Side-chain swaps in a minibinder against a CarD-like domain

The target is a CarD-like/TRCF RNAP-interacting domain-containing protein from a Vulcanimicrobiota bacterium, possibly just one domain of the full protein.

Target sequence: MSSMILEEGSKIFHSLHGLGTVESIEEKIVLGRPTRFTVSSFGDDGLKIMINLDRKDSMVRPVVETTEVPEIMQYLQSYELELPSKAPTRYTLNLNKLKTGDVFSLCEVIKSLTALSTRRKLSPKDQTMLEKSRRHLAEELGYVYQSDPGEMEARIDQACRFGFN

Starting binder, 76 residues: MSTAELERLLRRLKREFRRVLKLGQQVGYRLAKEQEAGGSEEVKEALKEAAEVYREIARALFRQILAVMAELEAQA

A model of the two together, with the target as the first chain:
Amino acid sequence: MSSMILEEGSKIFHSLHGLGTVESIEEKIVLGRPTRFTVSSFGDDGLKIMINLDRKDSMVRPVVETTEVPEIMQYLQSYELELPSKAPTRYTLNLNKLKTGDVFSLCEVIKSLTALSTRRKLSPKDQTMLEKSRRHLAEELGYVYQSDPGEMEARIDQACRFGFN
Amino acid sequence: MSTAELERLLRRLKREFRRVLKLGQQVGYRLAKEQEAGGSEEVKEALKEAAEVYREIARALFRQILAVMAELEAQA
């Protein structure tokens, strides 16, 4: 059961698409059951995605609370685990973290790939994942703090570098 | 609690936090390998559930760390 309170205009976070806006909520019969869907828009080009809210693996969550932002920023500084050496497994590990929808798992991906990037050139897939993940977190936190996403992205990057000392 | 007691607690909490994070990553690594090998859905689902438990424990430990750090700052 989804615990989200949703209406038109509500903000949500999609694990792979980032910050989005609920444009409509629809109920449809799917496989004989009433099922709730949102039609939500994401990104600058307004990509519209229909999301099944009643699935456990829907990959959406509410945006974080303002009071959680300091905790999130401190987590970025505190997380220091090494990534696996094999690039395909490293990519799959991180993709699985992103798919959880958990903001702290998102932080782990950003922090660990940032750390890896200081030691070696990231693969194209890892580089894209880092850039998108950092931008998505920045957009979410910027929305919550009513601040510029670009400034928030810089703060996230700096927080990731703090723990290298 | 005294400052010294809080500092000992903080060190213990940080050690347990890192240990639980490492355990969760080992499970996550195993899940990634099962996915690459086309392993059974039952095994993959069990690994996802185990990873979720470790995430919950790690988050709880991290919140305790933040609380102890705040108390230490208040005593300074």

The target's site includes a helical stretch with E71, Q74, Y75 and S78, a loop from Y79 to P84, and a helical face with T89, T92, L93, N96 and T100, followed by D102 and F104. Two binder helices lie against it. Every structure and outcome here is computed, and none is measured. Each round alters the running best and is compared with it.

Q: Round 1 swaps Y to I at position 29, in the binder's first helix. What happens?

A: The swap is predicted to be strongly beneficial, and I29 joins the running best. Y29 lies against target P84 and T89, while I29 keeps only P84. Elsewhere, binder Q25 gains a hydrogen bond to target Y79, and binder E36 meets target P88. A compact hydrophobic side chain may let the helix settle better than the bulky ring does.

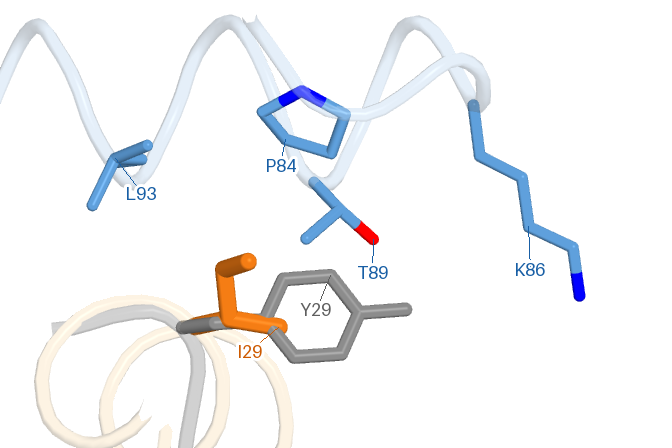
Y to I at position 29 near target P84, T89 and L93, with the old side chain gray, the new one orange and target residues blue. Dashes in these pictures mark polar contacts in a single prediction; the description keeps to bonds found in a majority of the models.

Q: How does round 2 fare, with L to A at position 21 and R to A at position 63?

A: It ranks worse. L21 in the first helix loses its packing against target Y79 and L81, R63 in the second loses its salt bridge to target E71, and the binder adopts a different pose. Alanine is probably too short for either job, but the two effects cannot be separated.

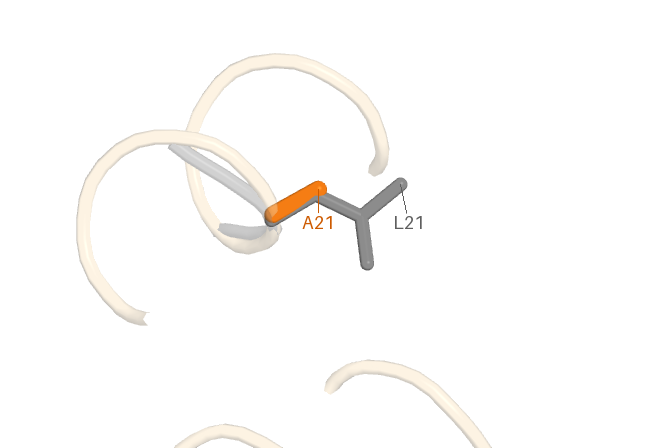
L to A at position 21, with the binders superimposed and no target residue near enough to draw.

Q: Round 3 tries K to Y at position 14, in the first helix. What follows?

A: The variant scores far below the running best. K14 rests against target F164, whereas Y14 merely grazes target S78. Lysine's flexible chain may reach that ring in a way that rigid tyrosine cannot.

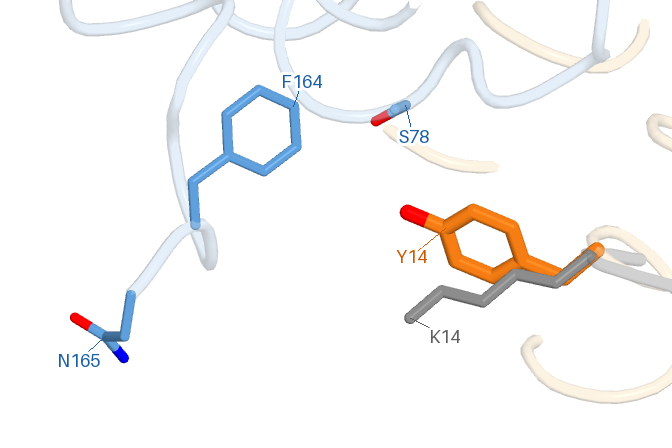
K to Y at position 14, with target S78, F164 and N165.

Q: What about round 4, R to E at position 55, in the second helix?

A: This is computed to be highly unfavorable. R55 lies against target T100, but with E55 the binder cannot be placed reliably. Target D102 is nearby, so charge repulsion is a possibility, though so is the loss of arginine's reach.

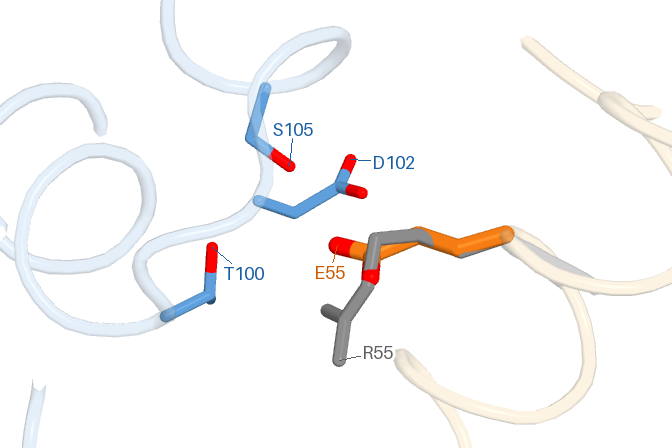
R to E at position 55, with target T100, D102 and S105.

Q: Round 5 swaps E to L at position 36, in the first helix. How does it rank?

A: It ranks far worse. E36 touches target P88 and hydrogen-bonds to the backbone of T89, while the L36 complex is too uncertain to read. Leucine cannot hydrogen-bond through its side chain and may suit this polar spot poorly.

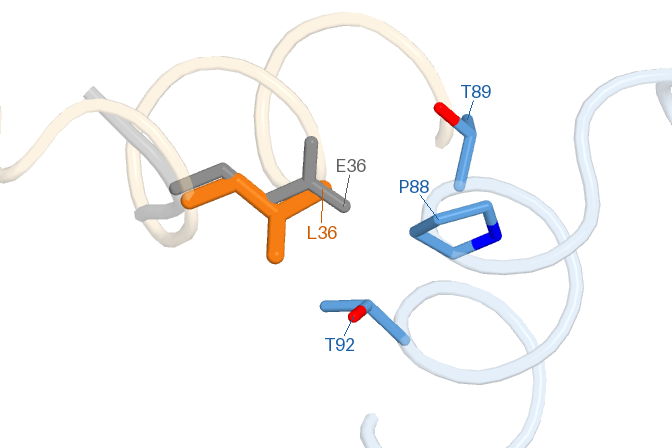
E to L at position 36, with target P88, T89 and T92.

Q: What does R to K at position 55 do in round 6?

A: It is predicted to be strongly deleterious. The arrangement with R55 against target T100 again gives way to an uncertain pose. Lysine retains the positive charge, so charge alone cannot explain both swaps here. Arginine's length and flat guanidinium group probably matter.

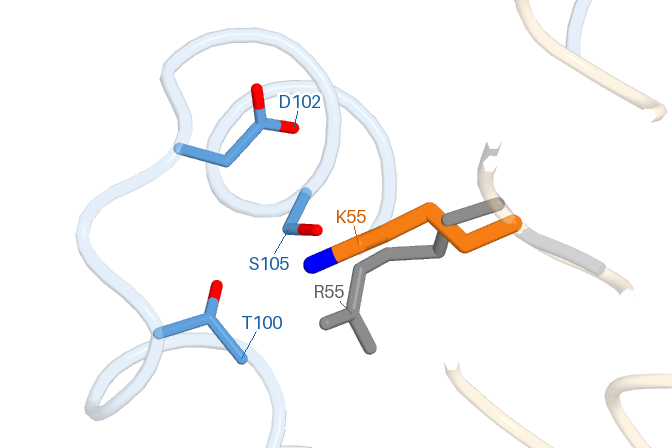
R to K at position 55, with target T100, D102 and S105.

Q: Round 7 pairs A to G at position 32 with E to S at position 36, both in the first helix. What results?

A: The pair is far inferior by the score. A32 sits against target T92, which G32 only brushes. S36 loses the contacts with target P88 and T89, and binder Q25 loses its hydrogen bond to target Y79. The smaller residues may leave this stretch unsupported, but this round cannot say which swap matters.

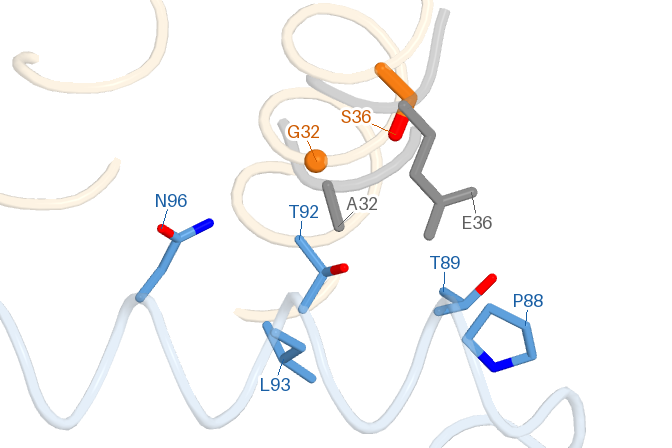
A to G at position 32 and E to S at position 36, with target P88, T89, T92 and N96.

Q: And round 8, with E to R at position 16 and R to K at position 18, both in the first helix?

A: The variant scores far above the running best and replaces it, so R16 and K18 are carried forward with I29. Position 16 has no lasting target contact before or after, and K18 gives up the faint touch of R18 on target E80 and L81. The contacts do not explain the gain. Added positive charge might suit the acidic residues around the site, but neither swap is tested alone.

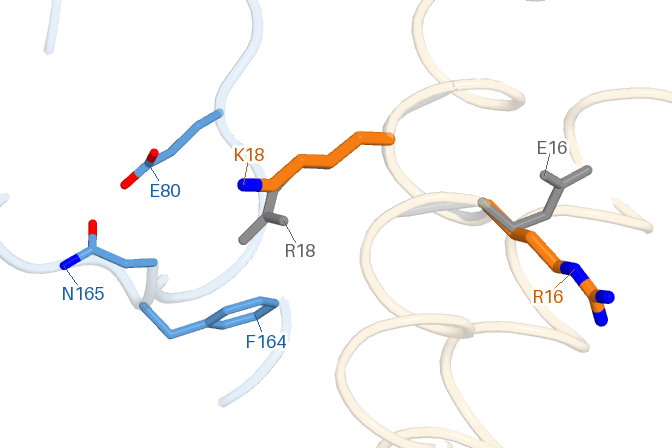
E to R at position 16 and R to K at position 18, with target E80, F164 and N165.

Q: Round 9 combines Q to E at position 25 with A to V at position 32. What is the effect?

A: The combination is predicted to be neutral and is not kept. Q25 hydrogen-bonds to target Y79 and the E82 backbone and lies against L81 and L93. E25 keeps L81 and forms a salt bridge with target K97, but approaches the like-charged E108. V32 extends the contact with target T92 to T89 and L93, while binder E36 loses its backbone hydrogen bond. Gains and losses may cancel.

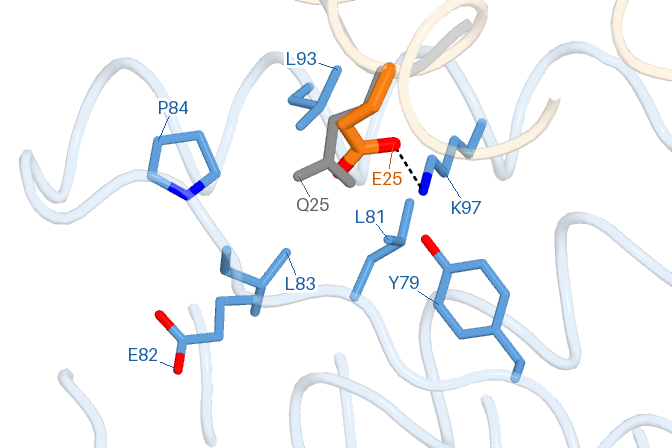
Q to E at position 25, with target Y79, L81, E82, L93 and K97.

Q: How does L to I at position 66, in the second helix, compare in round 10?

A: It scores about level, and L66 stays. Leucine touches target E71 and Q74, and isoleucine only Q74, suggesting that this particular contact with E71 contributes little.

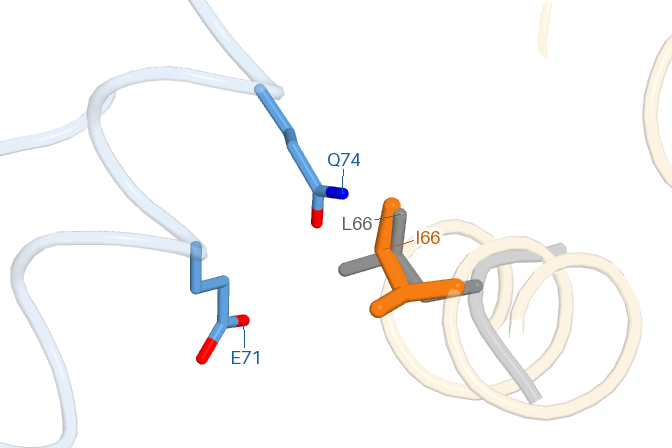
L to I at position 66, with target E71 and Q74.

Q: Round 11 swaps L to T at position 31, in the first helix. What comes of it?

A: The rank is essentially unchanged, and L31 remains. Both side chains only skim target N96, so there is probably little interaction to gain or lose.

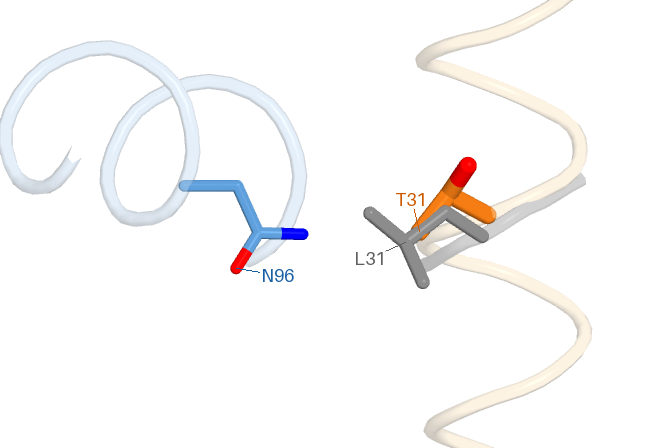
L to T at position 31, with target N96.

Q: What happens in round 12, with K to F at position 14 and K to L at position 18?

A: The pair is computed to be very unfavorable. Beforehand K14 meets target F164 and K18 has no lasting contact. Afterward no dependable pose emerges. This echoes the aromatic swap in round 3, but two positive charges also disappear, so neither position can be singled out.

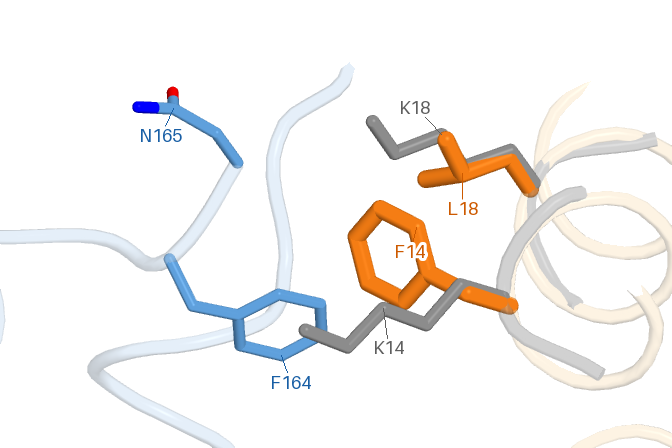
K to F at position 14 and K to L at position 18, overlaid on the earlier pose with target F164 and N165.

Q: Round 13 tries L to M at position 21. Where does it land?

A: It ranks about the same, so L21 stays. M21 keeps the packing against target Y79 and L81, and binder Q35 picks up target T92. Methionine, flexible and similar in size, seems to fill the same space.

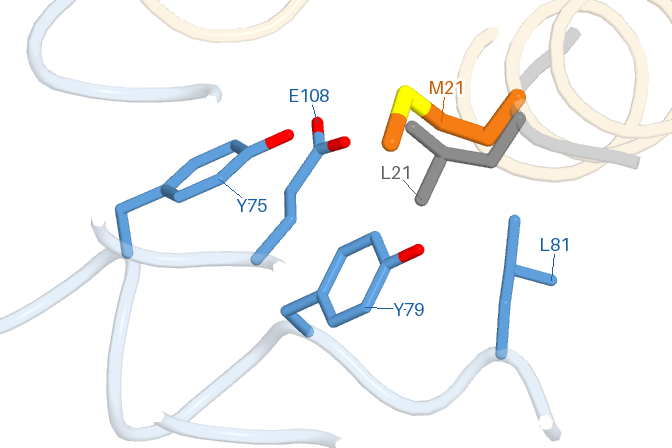
L to M at position 21, with target Y75, Y79, L81 and E108.

Q: What does A to G at position 32 do by itself in round 14?

A: The swap is predicted to be neutral and is set aside. The contact with target T92 fades to a light touch on T92 and N96. Binder I29 gains target T89, L21 loses target L81, and E36 loses its backbone hydrogen bond. This points to S36 as the likelier problem in round 7, although the running best has changed since. As in round 9, the E36 hydrogen bond itself appears dispensable.

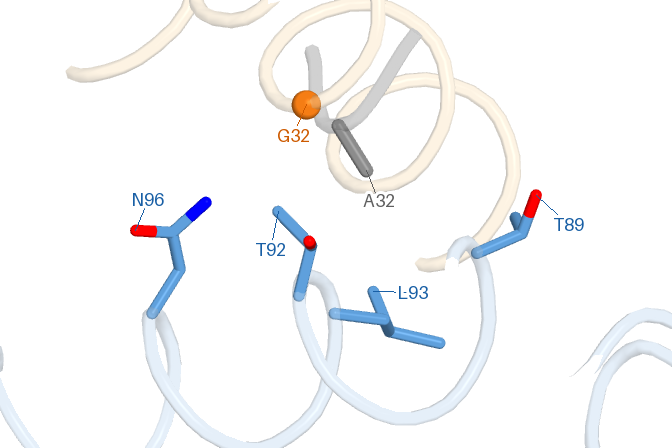
A to G at position 32, with target T89, T92, L93 and N96.

Q: Round 15 swaps L to F at position 21. How does it do?

A: It is far inferior by the score. F21 holds neither target Y79 nor L81, and the pose shifts. Binder K14, E36 and R55 also lose their links to target F164, T89 and T100, respectively. The ring is probably too bulky or rigid for a space that accepts leucine and methionine.

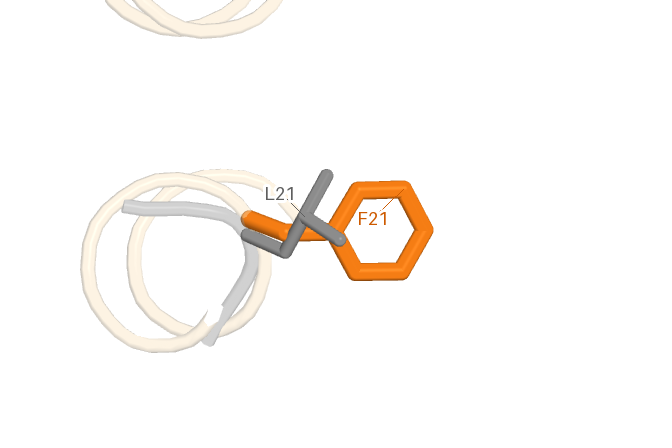
L to F at position 21, with the binders superimposed and no target residue near enough to draw.

Q: What is the outcome of round 16, L to N at position 31?

A: It scores on a par with the running best and is not adopted. N31, like L31, only grazes target N96, while binder Q35 gains target T92. Together with round 11, this suggests a tolerant position at the interface's edge.

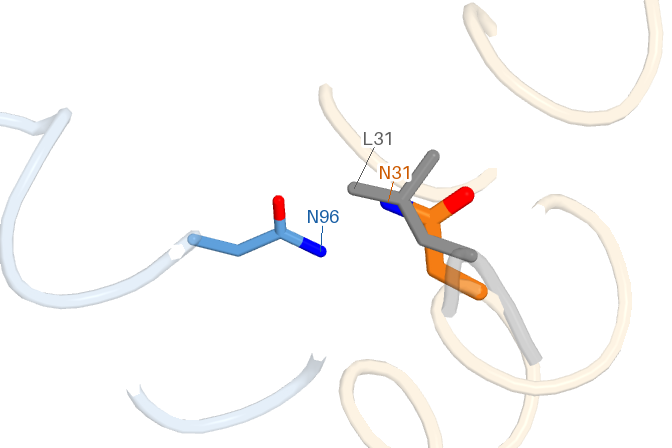
L to N at position 31, with target N96.

The best design overall comes from round 8 and carries R16, K18 and I29. It ranks far better than the start, and its interface is predicted with confidence.

Final sequence: MSTAELERLLRRLKRRFKRVLKLGQQVGIRLAKEQEAGGSEEVKEALKEAAEVYREIARALFRQILAVMAELEAQA

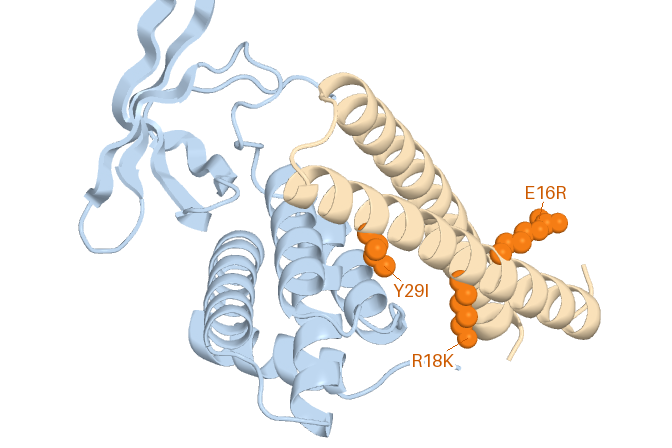
The whole final complex, with the target pale blue, the binder pale orange and side chains that differ from the start as orange spheres.

For this target, the predictions favor aliphatic side chains facing its loop: leucine or methionine at binder position 21 against target Y79 and L81, and isoleucine at 29 against P84 and L93. Between them, binder Q25 supplies hydrogen bonds. They also favor lysine at 14 against target F164, glutamate at 36 by target T89, and arginine specifically at 55 against target T100. Binder R16 and K18 are favored as a pair, for reasons the contacts leave open.

The modelled interface also uses binder F17 on target Y75, K22 on L81, Q35 on N96, R59 on D102 and F104, and F62 on the stretch from E71 to S78, though none of these is varied. Binder positions 31, 32 and 66 tolerate the modest changes tried. The predictions argue against aromatic rings at 14, 21 and 29, against lysine or glutamate at 55, against leucine and probably serine at 36, and against trimming 21 and 63 to alanine together.